# Mutations in an antibody Fv directed at a bacterial endonuclease

Target, a bacterial endonuclease (possibly one domain of it): MEFTKEELTEARRQIASTIHKLRETVKTLEGKERPERYKAQITLAARRIKAFEIAVSLIEDALAEREMGTGRG

Starting Fv: VH: QVQLVQSGAEVKKPGSSVKVSCKASGYIFSSPNISWVRQAPGQGLEWMGRIFRSLGTINYAQKFQGRVTITADKSTSTAYMELSSLRSEDTAVYYCARGNHGDSSLYSLYYWGQGTTVTVSS VL: QSVLTQPPSASGTPGQRVTISCSGSSSIIGRYDINWYQQLPGTAPKLLIYDNNERPRGVPDRFSGSKSGTSASLAISGLQSEDEADYYCAATDVVMGINVFGGGIKLTVL

In silico complex, binder last:
Amino acid sequence: MEFTKEELTEARRQIASTIHKLRETVKTLEGKERPERYKAQITLAARRIKAFEIAVSLIEDALAEREMGTGRG
Amino acid sequence: QVQLVQSGAEVKKPGSSVKVSCKASGYIFSSPNISWVRQAPGQGLEWMGRIFRSLGTINYAQKFQGRVTITADKSTSTAYMELSSLRSEDTAVYYCARGNHGDSSLYSLYYWGQGTTVTVSS
Amino acid sequence: QSVLTQPPSASGTPGQRVTISCSGSSSIIGRYDINWYQQLPGTAPKLLIYDNNERPRGVPDRFSGSKSGTSASLAISGLQSEDEADYYCAATDVVMGINVFGGGIKLTVL
Repeated sequence: MEFTKEELTEARRQIASTIHKLRETVKTLEGKERPERYKAQITLAARRIKAFEIAVSLIEDALAEREMGTGRG
Repeated sequence: QVQLVQSGAEVKKPGSSVKVSCKASGYIFSSPNISWVRQAPGQGLEWMGRIFRSLGTINYAQKFQGRVTITADKSTSTAYMELSSLRSEDTAVYYCARGNHGDSSLYSLYYWGQGTTVTVSS
Repeated sequence: QSVLTQPPSASGTPGQRVTISCSGSSSIIGRYDINWYQQLPGTAPKLLIYDNNERPRGVPDRFSGSKSGTSASLAISGLQSEDEADYYCAATDVVMGINVFGGGIKLTVL
């Protein structure tokens, strides 16, 4: 795999921004008078937040492995 | 194998603060994703909060909002939990814990520290 | 107490299958993943089940998890004396980034 540190860092930043927007969307929907109307949207957003957090964790692991295994030996 | 090693037992007076440390070792992740859980004598587990430093997020249980501060130092792979305005009800074992995406999800607590006993007495 | 409710105790005999329950609202149980923890006396908790029904490495397949509606369950088949412990369910609110533990249930093996 030949992704650069810069590419991984930018991917993490973009995913983090998307997670933030998803959270704000859910807070807005849950603050409406009848939030049960938005149950499907809220459920989908929660699933996406979880998936993106997994992706960020994998990116973090890849960055950490580069610091330990590449250029330290 | 990841290990979480916590600081030693503390005896504190009401009104003071305590800061418990949790050092991750064995396999180094770029940023510690640490949760804090406490257990008063004879009582159940109580989640206090977590830090997910790589996302820049820190979340606290509502009960502890305003009294708990969770921080992390990536350079030492150490997380900290500070609880202020201590009361006798804060007497408990305090655990740090984290997930592992290989064997669990980020929110499930796979790795646990040994616990830190904090006793609050006058 | 907790938004996740567990009975305070349960019991079984060696070899029996027992089921430990965890109840909550459909907004918690139905939408978010449930984890289960075992706590032996004097020790830190141990993750038994994550994401409703997944077992971490080293957990025997006689432990299984499931959920439906407002309830989650941990089943233990082939009960052994060493299974005597406290068991906690936990749910994650992924949107708010918080966890909630149930009150715990003491399992006695007779």

The site is a helical surface with a basic patch (R23, K27 and K50), a largely nonpolar patch (V26, I42, T43, A46 and I49) bordered by E30, and an acidic stretch (E53, E60 and D61) around S57. In the starting Fv, light-chain V94 and V95 lie on the nonpolar patch and hydrogen-bond to target R23 through their backbone. Light-chain D33 and D51 form salt bridges with target K50, as light-chain R31 does with target E30. The heavy-chain loops cover the acidic stretch.

Residues are numbered sequentially along each chain. All structures and binding effects described here are computed predictions, and none is an experimental result.

(1) Heavy-chain S30->G and S31->R, together with light-chain R31->K, are predicted to weaken binding relative to the starting Fv. The CDR-H1 serines only graze the target near E60, whereas light-chain R31 pairs with target E30. Lysine retains that charge with a shorter reach, but the mutant cannot be placed reliably on the target, so its contacts offer no explanation. The starting Fv remains the running best.

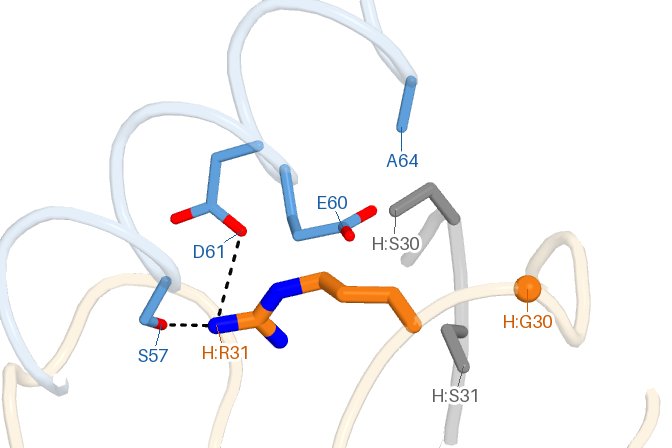
Heavy-chain S31->R and S30->G with target S57, E60, D61 and A64; in close-ups, old side chains are gray, new ones orange and target residues blue. The close-ups each come from a single predicted structure, whose polar contacts are dashed; the text counts only contacts that most of the models share.

(2) With heavy-chain Y27->F, predicted binding is essentially unchanged. Neither ring makes a lasting contact with the target from this CDR-H1 position, which probably explains why the hydroxyl is dispensable. The mutation is not kept.

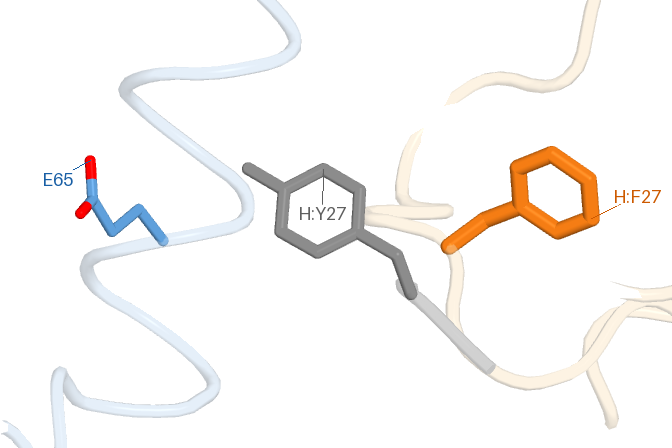
Heavy-chain Y27->F with target E65.

(3) Light-chain G97->Q is predicted to strengthen binding. Glycine at this CDR-L3 position hardly reaches target R23, while glutamine lies against it and forms a hydrogen bond, as suits a neutral amide beside a guanidinium group. Light-chain V95 also gains contact with target K27, and heavy-chain R50 no longer sits close to the like-charged R23. These changes appear to outweigh the contacts that heavy-chain L55 loses with target I19 and E53. The mutant becomes the running best.

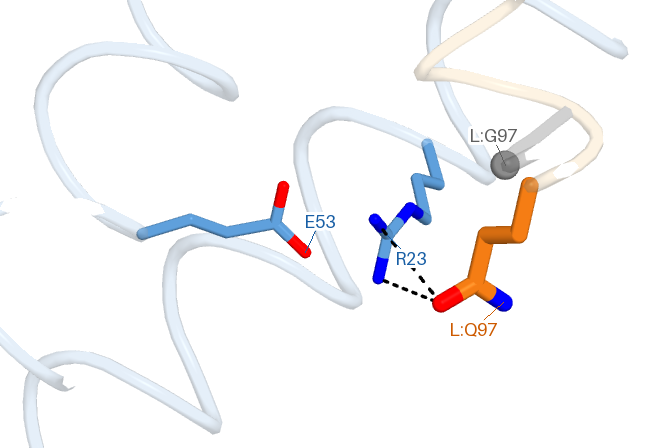
Light-chain G97->Q with target R23 and E53.

(4) A mutant combining heavy-chain Y107->H with light-chain S26->G and D33->G is predicted to bind more weakly. In CDR-H3, histidine keeps the hydrogen bond to target E53 but lacks the packing of the larger tyrosine ring. In CDR-L1, glycine at 33 removes a salt bridge to target K50, while position 26 stays out of contact. Either loss could contribute, as could the return of heavy-chain R50 to the vicinity of target R23. The mutant is discarded.

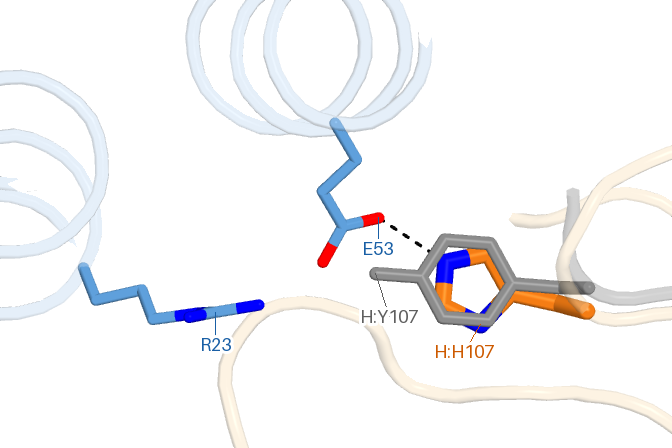
Heavy-chain Y107->H with target R23 and E53.

(5) For heavy-chain Y107->N with light-chain D51->Y and Q97->D, predicted affinity is much lower. Asparagine, like histidine, preserves the hydrogen bond to target E53 without the packing. Tyrosine in CDR-L2 gives up a salt bridge to target K50. Light-chain D97 still touches target R23, but loses the hydrogen bond and brings a negative charge close to target E53. The cost cannot be assigned to any one mutation, and none is retained.

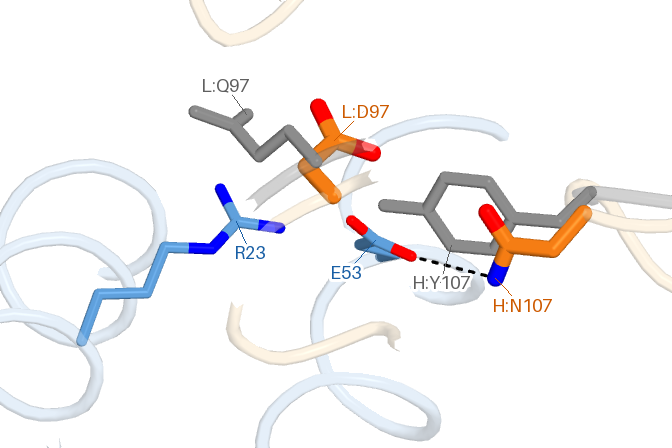
Light-chain Q97->D and heavy-chain Y107->N with target R23 and E53.

(6) Heavy-chain I58->T with light-chain R31->L and M96->R is predicted to strengthen binding greatly. Light-chain L31 gives up the salt bridge to target E30 but rests against target T43 as well as I42 and A46. Light-chain R96 takes over the pairing with E30, where methionine only brushed target K27. The exchange plausibly suits both positions, placing a hydrophobic side chain on the nonpolar patch while the glutamate keeps a partner. Heavy-chain position 58 has no stable contact before or after, although heavy-chain S54 gains a hydrogen bond to target E60. All three mutations are carried forward, their separate contributions unresolved.

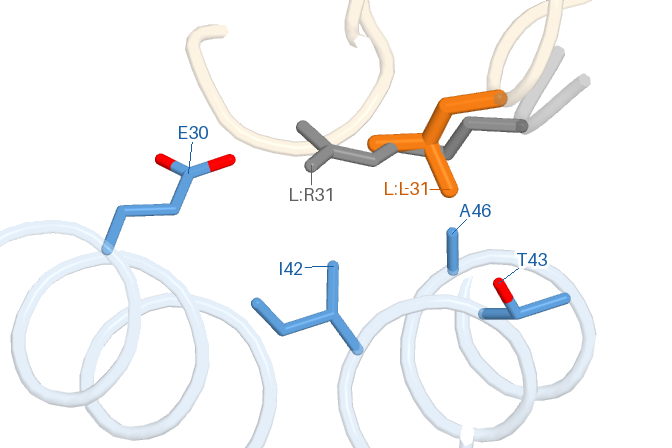
Light-chain R31->L with target E30, I42, T43 and A46.

(7) When heavy-chain S54->D and L106->I are combined with light-chain R96->Q, predicted binding is sharply reduced. Neutral glutamine cannot maintain the salt bridge to target E30. Aspartate in CDR-H2 loses the serine's hydrogen bond to target E60 and may be repelled by that carboxylate. Isoleucine in CDR-H3 stays against target E53 while exchanging target S57 for I54. A new salt bridge from heavy-chain K74 to target E67 evidently does not compensate, and the running best stands.

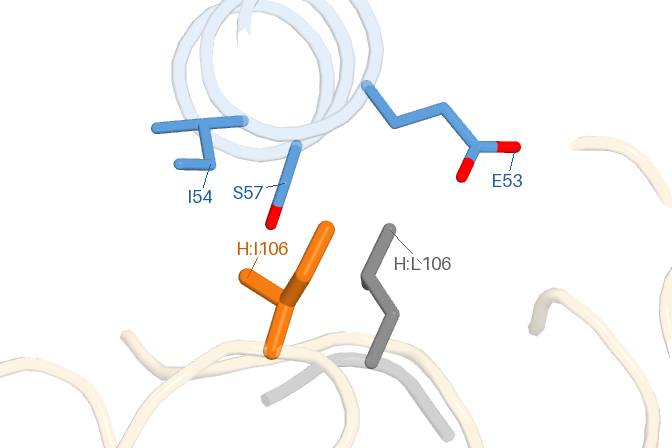
Heavy-chain L106->I with target E53, I54 and S57.

(8) Heavy-chain H101->L and L106->T with light-chain D51->A leave predicted affinity about the same. Leucine at 101 trades hydrogen bonds to target S57 and D61 for simple contact with D61. The smaller threonine loses most of the packing at 106, and alanine removes a salt bridge to target K50. The Fv shifts, bringing heavy-chain F52 against target V56, but the contacts do not readily explain why the losses are tolerated. The mutant is not adopted.

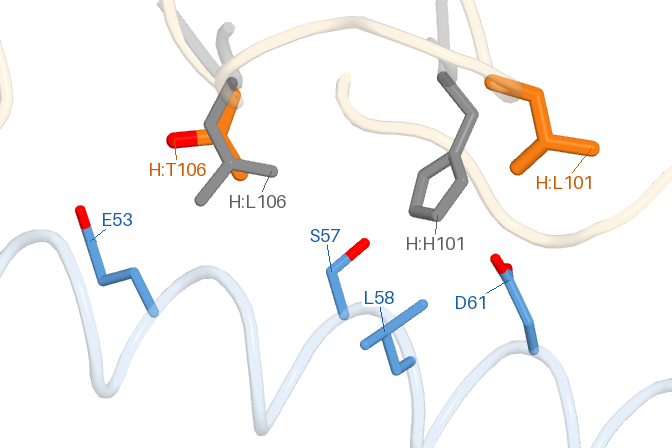
Heavy-chain H101->L and L106->T with target E53, S57, L58 and D61.

(9) The mutant carrying heavy-chain P32->Y, F52->S and T57->E is predicted to bind more tightly. None of the new side chains contacts the target consistently, and of the old ones only F52 skims target E53. The effect therefore seems indirect: heavy-chain R53 gains hydrogen bonds to the side chain and backbone of target S57, while heavy-chain H101 loses its bond to target D61. Replacing a rigid proline in CDR-H1 or a bulky ring in CDR-H2 may let R53 settle differently. This mutant is the new running best.

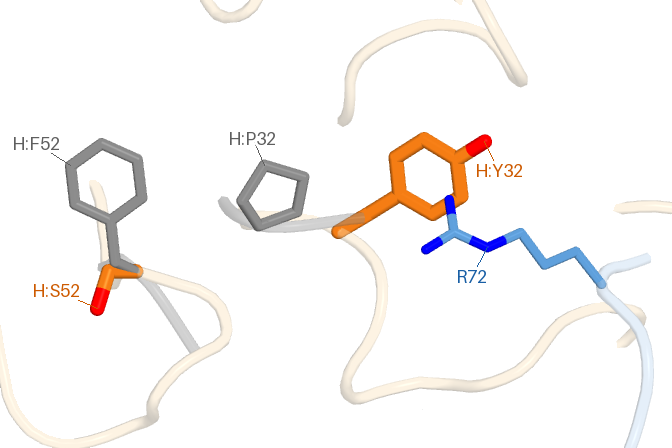
Heavy-chain P32->Y and F52->S with target R72, the previous Fv being superimposed on the new pose.

(10) The reversion light-chain Q97->G lowers predicted affinity. The hydrogen bond and packing with target R23 disappear, and light-chain L31, D51 and V95 lose their interactions with target I42, K50 and K27, respectively. This agrees with mutant 3 and suggests that the glutamine helps seat the light chain more broadly. Q97 is retained.

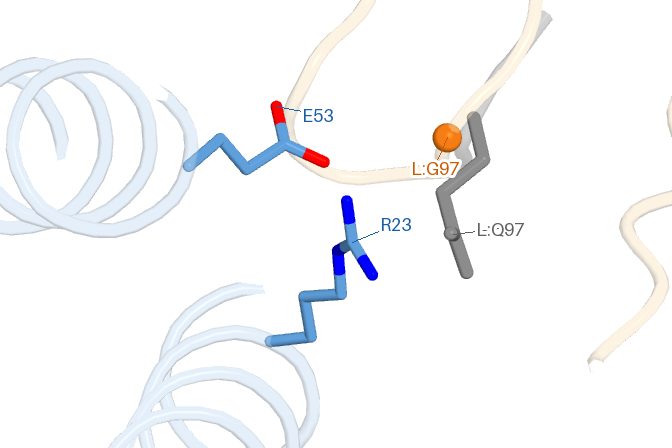
Light-chain Q97->G with target R23 and E53.

(11) With heavy-chain S30->T and S54->T plus light-chain D33->L, the Fv is predicted to bind much more weakly. Heavy-chain position 30 remains out of contact, and threonine at 54 meets target E60 more fully than serine does. Leucine lies against target K50 but cannot balance its charge as aspartate does. The lost salt bridge is the likeliest cause, consistent with mutant 4, though neither mutant isolates it. The running best is unchanged.

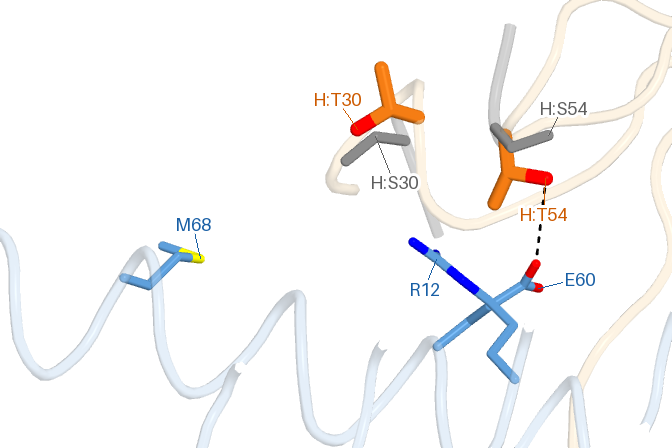
Heavy-chain S54->T and S30->T with target R12, E60 and M68.

(12) Light-chain G30->E, R96->S and Q97->G together are predicted to weaken binding greatly. In the running best, light-chain G30 has no stable contact, while R96 and Q97 hold target E30 and R23. Removing both CDR-L3 side chains plausibly loosens that loop's grip, but no dependable model of the mutant complex emerges to confirm this. The mutations are dropped.

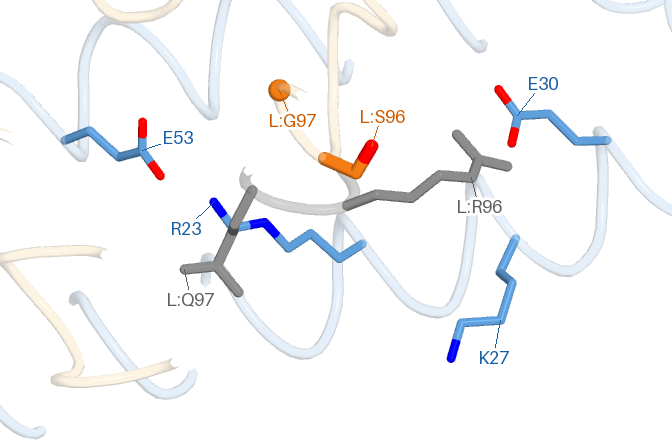
Light-chain Q97->G and R96->S with target R23, K27, E30 and E53.

(13) For heavy-chain H101->R with light-chain T92->V and R96->E, predicted binding is reduced. Heavy-chain H101 is by now disengaged, and arginine there adds a salt bridge to target D61. Light-chain position 92 engages the target in neither form. Glutamate at light-chain 96 carries the same charge as target E30 and forfeits that pairing, which may outweigh the gain at D61. The mutant is set aside.

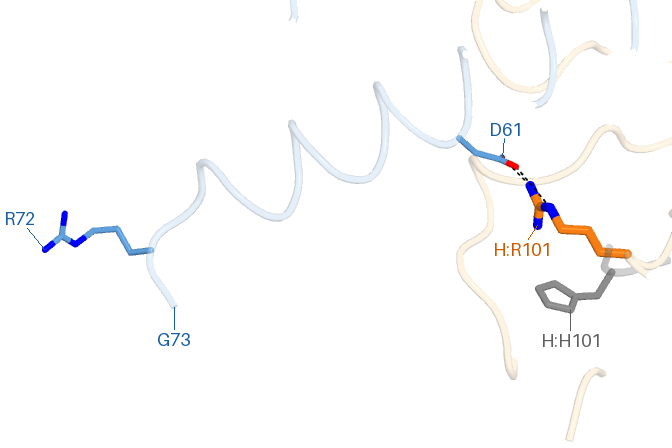
Heavy-chain H101->R with target D61, R72 and G73.

(14) Heavy-chain Y27->H and Y107->K with light-chain D51->Y give a lower predicted affinity. Despite its complementary charge, lysine forms no lasting contact with target E53, so the tyrosine's hydrogen bond and packing are both lost. Light-chain Y51 touches target K50 without a salt bridge, and heavy-chain position 27 stays uninvolved. In the shifted pose, heavy-chain K74 pairs with target E67 and heavy-chain H101 bonds to target D61, but heavy-chain R53 loses its bond to the target S57 side chain. The losses appear to dominate, and the running best stands.

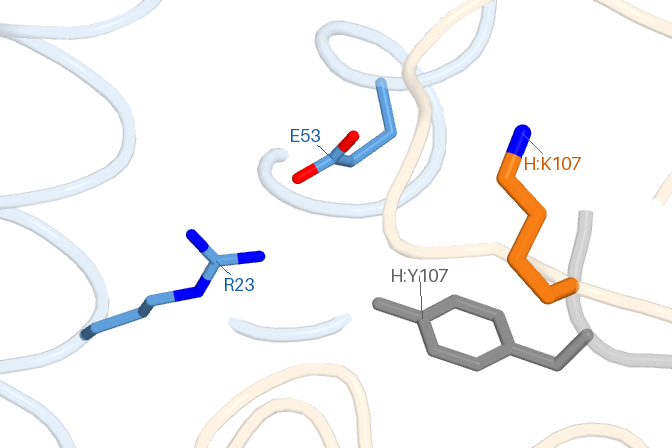
Heavy-chain Y107->K with target R23 and E53.

(15) Light-chain Q97->D alone is predicted to weaken binding. Aspartate stays against target R23 and forms a salt bridge with it, but also lies close to target E53, as in mutant 5. A position between opposite charges seems better served by a neutral amide, which can bond to the arginine without repelling the glutamate. Glutamine is kept.

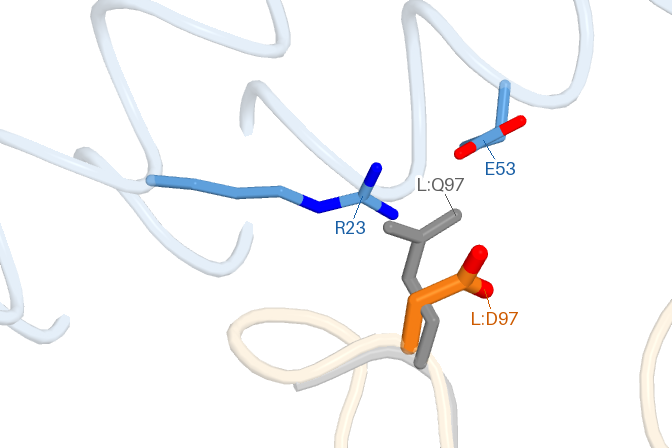
Light-chain Q97->D with target R23 and E53.

(16) With heavy-chain R53->E, predicted affinity is far lower. The CDR-H2 arginine hydrogen-bonds to target S57 and forms salt bridges with target E60 and D61. Glutamate keeps none of these interactions and is presumably repelled by the acidic stretch. The Fv shifts as well: heavy-chain I28 moves from target M68 to D61 and A64, and light-chain L31 leaves target T43 and A46. The mutation is rejected, and its effect points to R53 as an anchor.

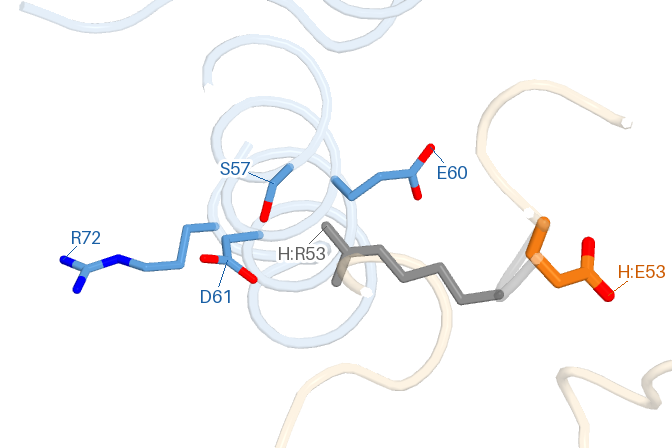
Heavy-chain R53->E with target S57, E60, D61 and R72.

The best design overall is mutant 9, which has a confidently modelled interface and is predicted to bind far more tightly than the starting Fv. It carries heavy-chain P32->Y, F52->S, T57->E and I58->T, and light-chain R31->L, M96->R and G97->Q.

Final Fv: VH: QVQLVQSGAEVKKPGSSVKVSCKASGYIFSSYNISWVRQAPGQGLEWMGRISRSLGETNYAQKFQGRVTITADKSTSTAYMELSSLRSEDTAVYYCARGNHGDSSLYSLYYWGQGTTVTVSS VL: QSVLTQPPSASGTPGQRVTISCSGSSSIIGLYDINWYQQLPGTAPKLLIYDNNERPRGVPDRFSGSKSGTSASLAISGLQSEDEADYYCAATDVVRQINVFGGGIKLTVL

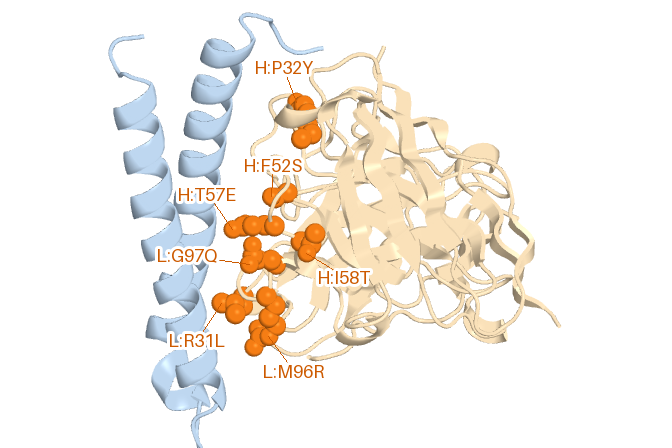
The final complex, with the target in pale blue, the Fv in pale orange and side chains that differ from the start as orange spheres.

Against this target, the predictions most clearly favor arginine at heavy-chain 53, facing target S57, E60 and D61, and a neutral hydrogen-bonding glutamine at light-chain 97, facing target R23. Single mutations support both. Combined mutations, which are less decisive, favor arginine at light-chain 96 for target E30, aspartate at light-chain 33 for target K50, and tyrosine at heavy-chain 107 to both bond with and cover target E53. The favored design also places aliphatic side chains at light-chain 31, 94 and 95 over the nonpolar patch. Light-chain D51 and heavy-chain H101 and L106 seem less critical, since one mutant replaces them all with little predicted change.

The predictions disfavor acidic side chains at heavy-chain 53 and light-chain 97, glycine at light-chain 97 and, less certainly, loss of the complementary charge at light-chain 33 or 96. A new salt bridge does not by itself raise predicted affinity on this surface, where a charged side chain must suit every target charge nearby.